Researcher: The target is a WXG100 family type VII secretion target from Amycolatopsis: MDASPDGGTEAAATTFAARAQEATRNLYRQASGLDGGGGLGSAAEVSEVLASLRLLTENVGRSLPELGAWLERRMCAGDLPQREFDAITRSVFDAASALARAQNLTMQLSQELGAAEVASRELMA

The starting binder is a nanobody, numbered sequentially along its chain: QVQLVESGGGSVQAGGSLRLSCAASGTTLSEALVGWFRQAPGKEREGVAALYARNGKPYYADSVKGRFTVSLDNAKNTVYLQMNSLKPEDTALYYCAALFSERVGSSSSRYLAYWGQGTQVTVSA

The predicted pose of the binder on its target:
Amino acid sequence: MDASPDGGTEAAATTFAARAQEATRNLYRQASGLDGGGGLGSAAEVSEVLASLRLLTENVGRSLPELGAWLERRMCAGDLPQREFDAITRSVFDAASALARAQNLTMQLSQELGAAEVASRELMA
Amino acid sequence: QVQLVESGGGSVQAGGSLRLSCAASGTTLSEALVGWFRQAPGKEREGVAALYARNGKPYYADSVKGRFTVSLDNAKNTVYLQMNSLKPEDTALYYCAALFSERVGSSSSRYLAYWGQGTQVTVSA
């Protein structure tokens, strides 16, 4: 039996994911000047945003294996009806494969944001 | 570098048997969730069998239950799919996939998913 959408753990996880999505959307609006945002004010602000985005991508990358492990445990718990085996097995392996690739991409993204941060510090001298 | 290599495919008359192998290199399968899949031309990929290597628990699609057996040889790092009483509708490209977690450093883990390239099975009426 799956947990309710409003269960304490579910509410916390989906709420945090939604807040992260909203926060990054607000960053875009602020930086671009849309909806009354003031734009970026200095090279120091750019460097600080890049540092924060690097850490954000690292946190995303650390979360993805937990989602993959949950899917694997769901399949291995032995509660699957045999009639649904094909669909559930395909979905678990496909989703897990995509999550593994996404984790590799977040590692690469973090590296590039770090490089951008380092380079941007030269504008502060 | 991790690789999964399938072998053992071929042509056989209805009622015959084949044993497929999925040999892993670059990692061990002893704690993996290993799945066997098949895809016939023009059809969606479907799950055939799976094995949670940690506890040895197998899973089978209804269409193959009683005819196919999945097993693991830890010493050879190879998962087998024994296929008996083969039918023309078993004709497909068969391939394996493995899911597992790997610890990276002191506080991180990596979720891994690998797919083989497949081995053809053809069953004649």

Modeller: All structures and effects on binding here are computed predictions, not measurements.

Researcher: In the binder's CDR3, Leu99 rests against the target's Phe93 and Ala96, while Arg110 grazes target Gln103. L99Y with R110L: good idea or bad idea for predicted binding?

Modeller: Bad idea; predicted binding drops sharply, and the starting design remains the baseline. No reliable bound arrangement emerges, so there are no new contacts to interpret. Tyrosine may be too bulky for the leucine's space, but either substitution could be responsible.

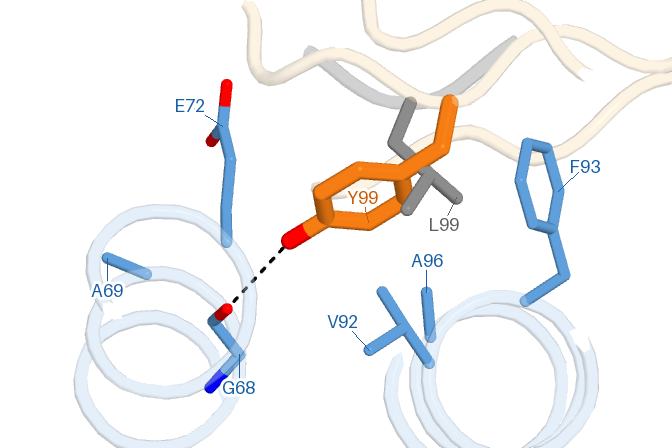
L99Y is shown near target Glu72, Val92, Phe93 and Ala96, with the old side chain gray, the new one orange and target residues blue. These views use one predicted model apiece and draw its polar contacts as dashes; the description keeps to bonds found in a majority of the models.

Researcher: The binder's Ser101, also in CDR3, has no consistent contact with the target. Does S101I reduce predicted affinity?

Modeller: No, it raises predicted affinity, and this candidate becomes the baseline. Ile101 reaches target Ala69. Nearby, the binder's Leu99 and Tyr111 gain packing against target Glu72, and binder Ser109 against target Pro65. The larger, nonpolar side chain probably covers unused helix surface and helps the loop settle.

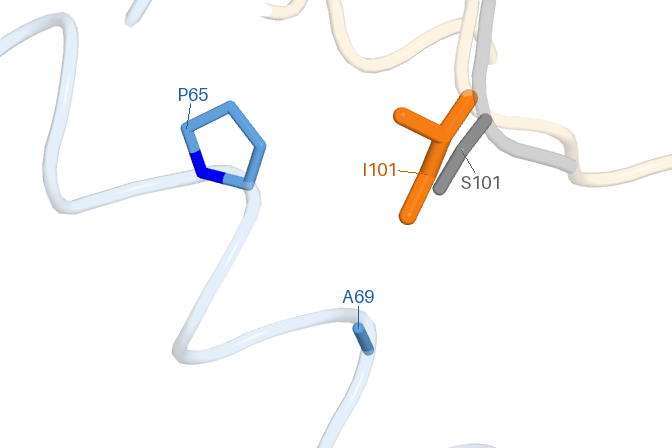
S101I is shown with target Pro65 and Ala69.

Researcher: The binder's Leu33, in CDR1, lies against target Glu72, Cys76 and Phe93. In CDR3, Arg110 skims target Gln103 and Ala113 meets target Ser97. Tell me plainly whether combining L33I, R110Y and A113N helps or harms modelled binding.

Modeller: It harms modelled binding severely, so the baseline stays. This candidate cannot be placed on the target with confidence. Isoleucine branches closer to the backbone than leucine and may fit poorly at position 33, though the other substitutions could matter as much.

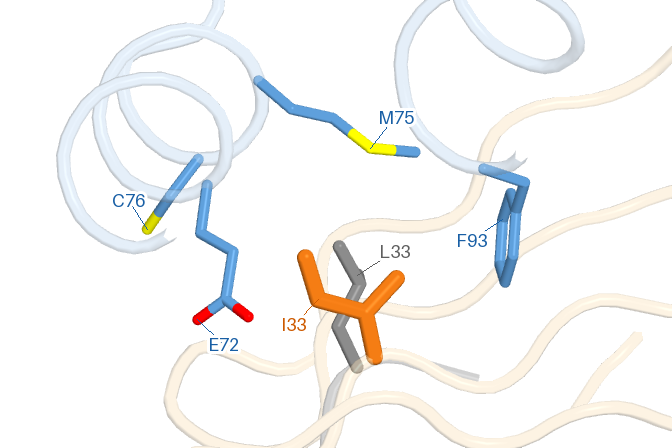
L33I is shown with target Glu72, Met75, Cys76 and Phe93.

Researcher: Ala50, in the binder's CDR2, sits against target Phe85. Is A50S a good or bad idea for predicted binding?

Modeller: A bad idea; predicted binding drops, and alanine stays. Ser50 only brushes target Met75 and Phe85. The binder also loses packing from Phe37 to target Arg90, Ser109 to target Pro65, and Tyr111 to target Leu99. A hydroxyl is probably costly in this oily spot, where it has no apparent hydrogen-bond partner.

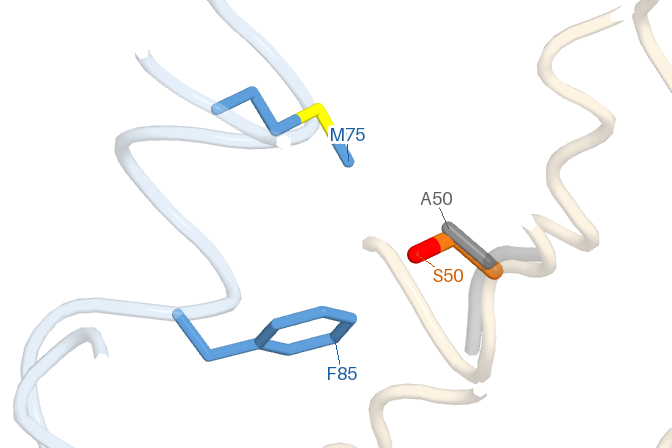
A50S is shown with target Met75 and Phe85.

Researcher: Further along CDR2, Tyr52 leans on target Cys76. Does Y52F reduce the binder's computed affinity?

Modeller: Yes, computed affinity falls, and the baseline is unchanged. Phe52 still meets target Cys76, but binder Leu33 loses that contact, and binder Tyr111 parts from target Leu99. Since only the hydroxyl is removed, position 52 may prefer a polar tip near the target's acidic Glu72.

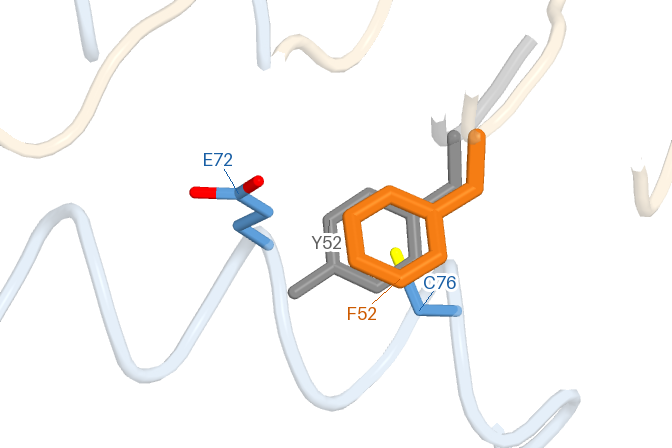
Y52F is shown with target Glu72 and Cys76.

Researcher: Binder Tyr52 touches target Cys76. In CDR3, Tyr111 covers target Pro65, Gly68, Glu72, Ala96, Leu99 and Ala100, hydrogen-bonding to Glu72 and, through its backbone, to target Gln103. Plainly, does Y52K with Y111I help or harm predicted binding?

Modeller: It helps predicted binding, and both enter the baseline. Lys52 keeps the Cys76 contact and forms a salt bridge with target Glu72. Ile111 gives up target Gly68 and Glu72 but lies against Pro65, Ala96, Leu99, Ala100 and Gln103, retaining its backbone bond. Binder Ile101 spreads onto target Pro65, Gly68 and Glu72. Lysine seems to take over as the acid's polar partner while the isoleucines share the packing, but neither substitution can be credited alone.

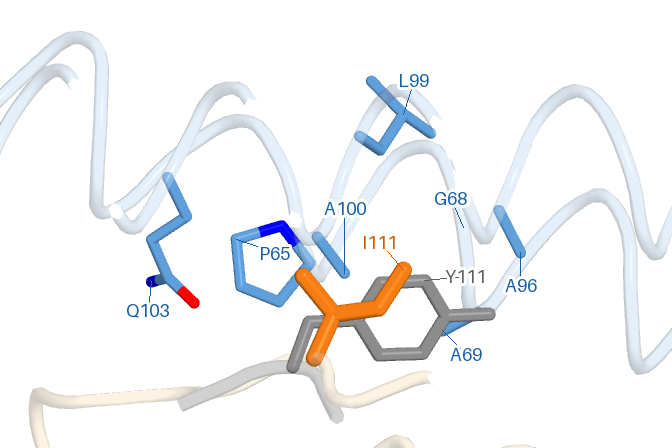
Y111I is shown with target Pro65, Ala96, Leu99, Ala100 and Gln103.

Researcher: Binder Leu33 now nestles among target Glu72, Met75, Cys76 and Phe93. L33E: good idea or bad idea for modelled binding?

Modeller: Bad idea; modelled binding falls steeply, and leucine is kept. No convincing complex is predicted. A likely explanation is that glutamate buries a negative charge in a largely hydrophobic patch, next to the target's own negative Glu72.

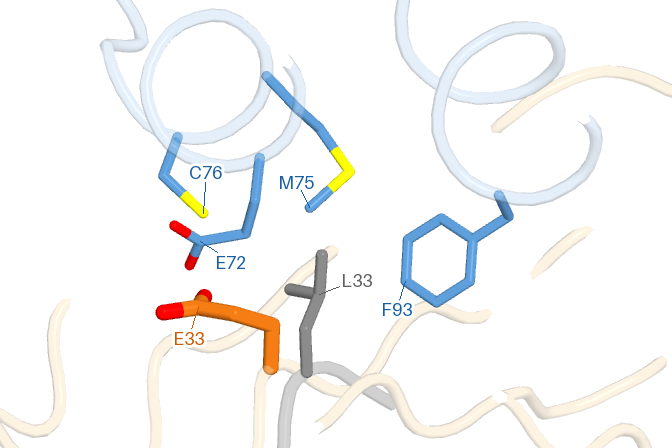
L33E is shown with target Glu72, Met75, Cys76 and Phe93.

Researcher: Ser107, in the binder's CDR3, only just reaches target Arg62. Does S107T reduce expected affinity?

Modeller: No, it leaves expected affinity about as it is, and the baseline keeps serine. Thr107 makes the same glancing contact, and binder Glu46 picks up packing against target Asp86. The added methyl group probably has little to touch at this edge of the interface.

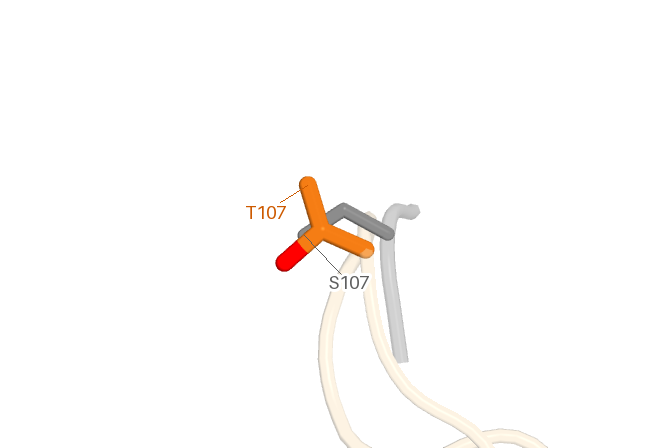
S107T is shown with no target residue close enough to draw.

Researcher: Return to binder Leu33 and its target neighbors Glu72, Met75, Cys76 and Phe93. Tell me plainly whether L33W helps or harms predicted binding.

Modeller: It harms predicted binding greatly, so leucine stays. Trp33 still meets target Met75, Cys76 and Phe93, but not Glu72. Binder Tyr59 loses its packing and hydrogen bond with target Cys76 and touches target Leu80 instead, while binder Ile101 leaves target Pro65. The large ring probably displaces Tyr59, suggesting that size matters here as well as hydrophobicity.

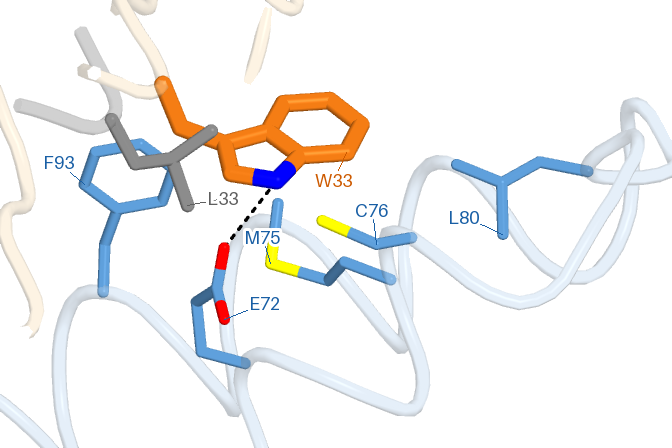
L33W is shown with target Glu72, Met75, Cys76, Leu80 and Phe93.

Researcher: The binder's Val34, in CDR1, grazes target Phe93. Its CDR3 Ser109 rests on target Pro65 and hydrogen-bonds to target Glu66 and, by its backbone, Gln103. Are V34I and S109R together a good or bad idea for predicted binding?

Modeller: A good idea; predicted affinity rises, and both join the baseline. Ile34 remains marginal. Arg109 keeps target Pro65 and forms a salt bridge with Glu66, though the Gln103 bond is absent here. Target Asp86 gains packing from binder Glu46 and a backbone-to-backbone hydrogen bond with binder Gly47, while binder Ile101 loses target Pro65. The new charge pair is a plausible cause, but the substitutions are not tested apart.

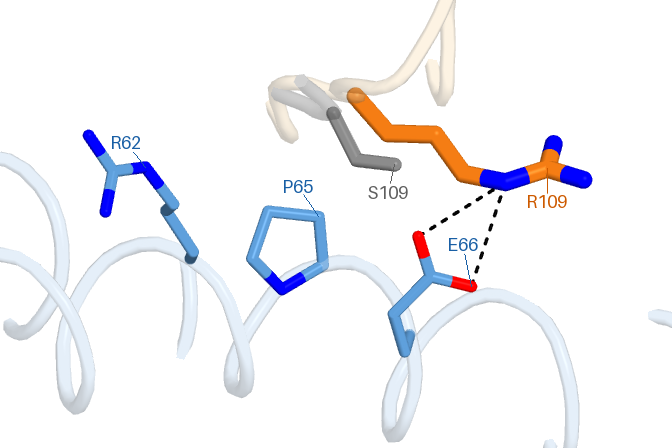
S109R is shown with target Arg62, Pro65 and Glu66.

Researcher: The binder's Tyr59, in CDR2, lies against target Cys76 and Phe85 and hydrogen-bonds to the Cys76 backbone. Binder Arg110 skims target Pro65 and Gln103, and binder Ala113 meets target Ser97. Do Y59W, R110V and A113H together reduce computed affinity?

Modeller: Yes, computed affinity drops a long way, and none is kept. Trp59 sits on target Phe85 and Thr89, abandoning Cys76. Val110 stays peripheral, and His113 meets target Ala100 instead of Ser97. Binder Leu33 also loses target Cys76, and target Arg90 loses its packing with binder Phe37 and its hydrogen bond to the backbone of binder Arg45. Removing the tyrosine's anchoring hydroxyl may contribute, although the blame cannot be divided.

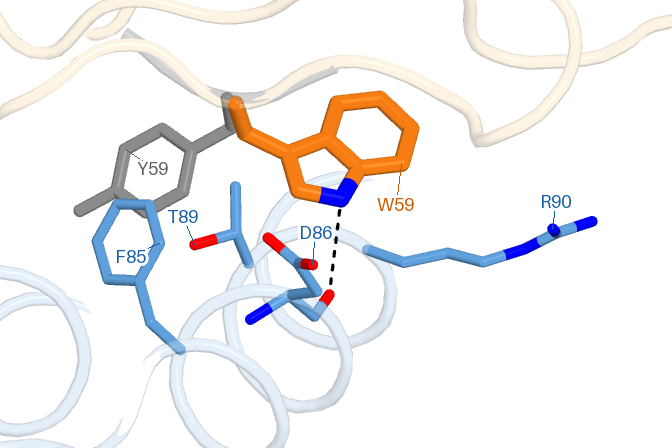
Y59W is shown with target Phe85, Asp86, Thr89 and Arg90, the old binder overlaid on the new pose.

Researcher: In the baseline's CDR3, neither Arg103 nor Ser107 holds a steady contact with the target. Does R103P with S107T help or harm modelled binding?

Modeller: Neither, really. Modelled binding is about level, so the baseline stands. Both new residues stay clear of the target, which may explain the tolerance. Binder Gly47, Leu99 and Ile101 do lose contacts with target Asp86, Phe93 and Glu72, respectively, at no evident net cost.

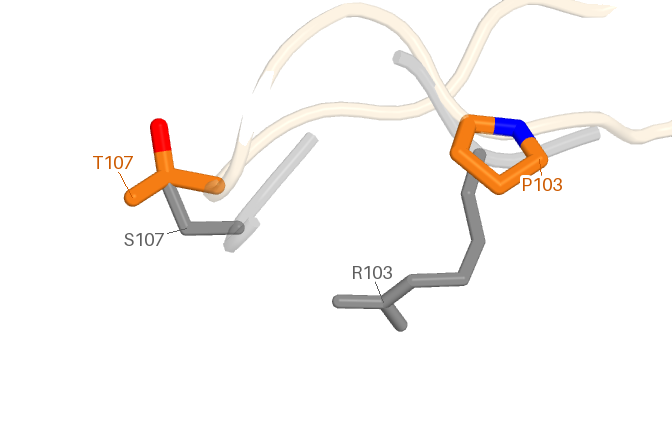
R103P and S107T are shown with no target residue near enough to draw.

Researcher: The binder's Ala97, at the base of CDR3, touches target Phe93. A97L: good idea or bad idea for predicted binding?

Modeller: Bad idea; predicted binding weakens, and alanine stays. Leu97 still touches target Phe93, but binder Trp115 loses its contact with that ring. Binder Glu46 also stops packing against target Asp86, while binder Arg109 gains target Ala69. Leucine probably crowds a site that is already well filled.

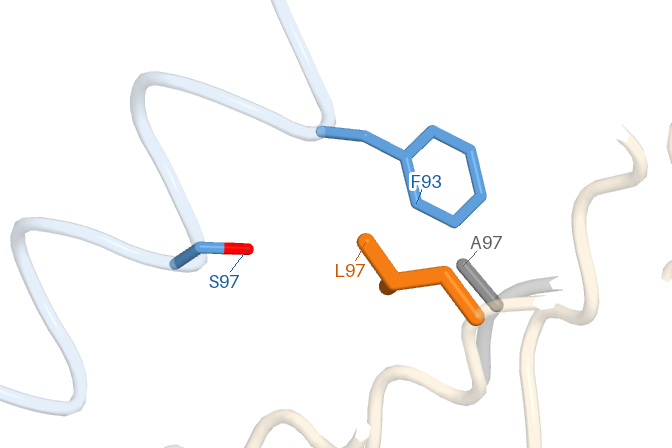
A97L is shown with target Phe93 and Ser97.

Researcher: The binder's Pro58, in CDR2, lacks a lasting target contact, as does its Ser107. Does P58G with S107T reduce expected affinity?

Modeller: No, expected affinity stays much the same, and neither is adopted. Gly58 and Thr107 do not engage the target either. Any flexibility that glycine adds seems to matter little here.

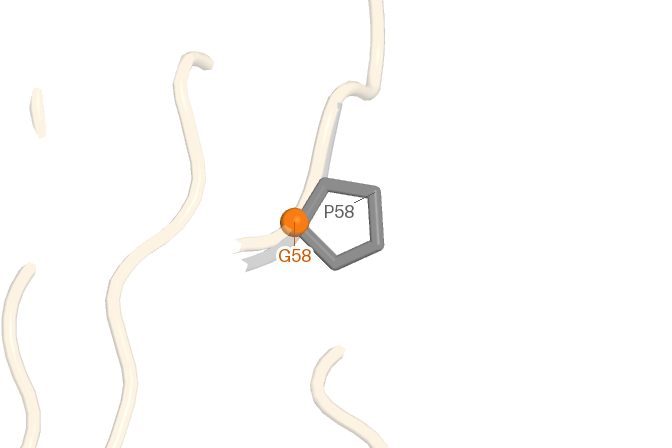
P58G is shown with no target residue within drawing distance.

Researcher: Binder Ala50 now only brushes target Met75 and Phe85. In CDR3, Leu112 grazes target Ala100 and Ala113 rests on target Ser97. Tell me plainly whether combining A50I, L112F and A113M helps or harms predicted binding.

Modeller: Neither, really; predicted binding is similar, and the baseline holds. Ile50 presses against target Met75, Phe85, Thr89 and Phe93, and Met113 against target Phe93, Ala96 and Ser97. Phe112 remains marginal. However, binder Phe37, Gly47 and Leu99 lose contacts with target Arg90, Asp86 and Phe93, respectively. The new packing may simply offset what it disturbs.

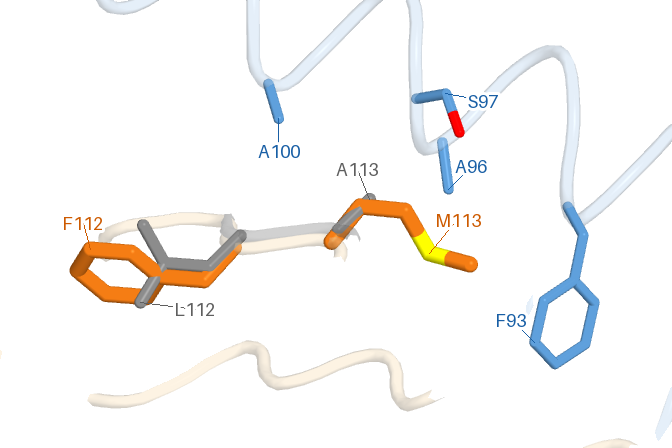
A113M and L112F are shown with target Phe93, Ala96, Ser97 and Ala100.

Researcher: Binder Ser107 still has no regular partner on the target. On this baseline, is S107T alone a good or bad idea for modelled binding?

Modeller: Neither. Modelled binding holds steady, and serine remains. Thr107 finds no partner either, consistent with the little change seen in every candidate carrying it.

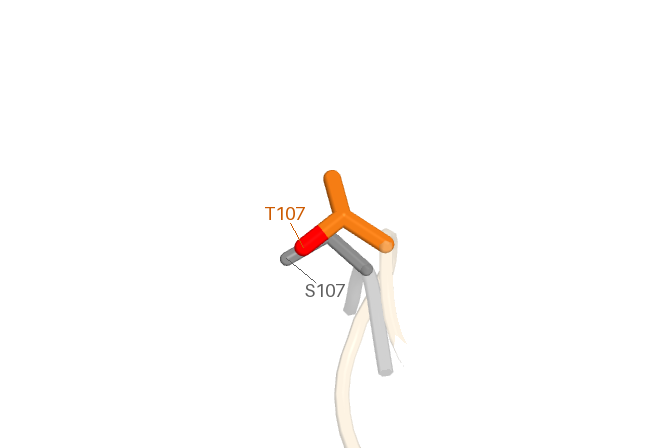
S107T is shown with no target residue close enough to include.

Researcher: In the binder's CDR3, Leu99 lies against target Phe93 and Ala96, Phe100 has no stable target contact, and Leu112 skims target Ala100. Do L99I, F100I and L112S together reduce predicted affinity?

Modeller: No, they raise predicted affinity, and all are carried forward. Ile99 adds target Val92 to Phe93 and Ala96. Ile100 stays off the target, and Ser112 only grazes it. Binder Leu33 and Ile101 lose target Cys76 and Glu72, respectively, and binder Glu44 loses its salt bridge to target Arg90. Isoleucine's shape at position 99 may suit this hydrophobic patch, but the other substitutions could contribute through the loop's conformation.

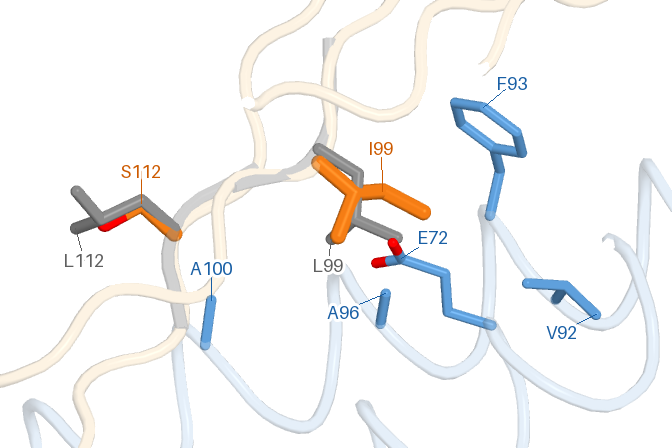
L99I and L112S are shown with target Glu72, Val92, Phe93, Ala96 and Ala100.

Researcher: Which design comes out best overall?

Modeller: That last candidate, carrying V34I, Y52K, L99I, F100I, S101I, S109R, Y111I and L112S. It is predicted to bind far better than the starting design, with a confidently modelled interface.

Its sequence is: QVQLVESGGGSVQAGGSLRLSCAASGTTLSEALIGWFRQAPGKEREGVAALKARNGKPYYADSVKGRFTVSLDNAKNTVYLQMNSLKPEDTALYYCAAIIIERVGSSSRRISAYWGQGTQVTVSA

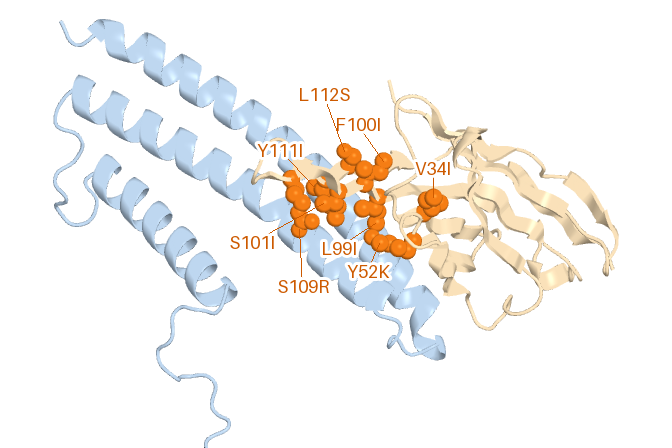
The whole final complex is shown with the target pale blue, the binder pale orange and side chains that differ from the start as orange spheres.

Researcher: What does this target want from a binder?

Modeller: The predictions favor closely fitted hydrophobic side chains along its helices. Target Phe93 is central, surrounded by the binder's Leu33, Phe37, Ala97, Ile99 and Trp115. Binder Ile101 covers target Gly68 and Ala69, while binder Ile111 spans target Pro65 and the surface from Ala96 to Gln103.

Around that core, they favor complementary polar groups. Binder Lys52 and Arg109 pair with target Glu72 and Glu66, although each arrives alongside another substitution. The binder's framework Arg45 pairs with target Asp94, and its Tyr59 hydrogen-bonds to the backbone of target Cys76.

The predictions argue against an acid or a bulky ring at binder position 33, serine at 50, phenylalanine at 52 and leucine at 97. Tryptophan at 59 and tyrosine at 99 are suspect, but appear only in combinations. Substitutions at binder positions 58, 103 and 107 offer little. Above all, the predictions favor added packing that fills free space without displacing neighbors that already fit.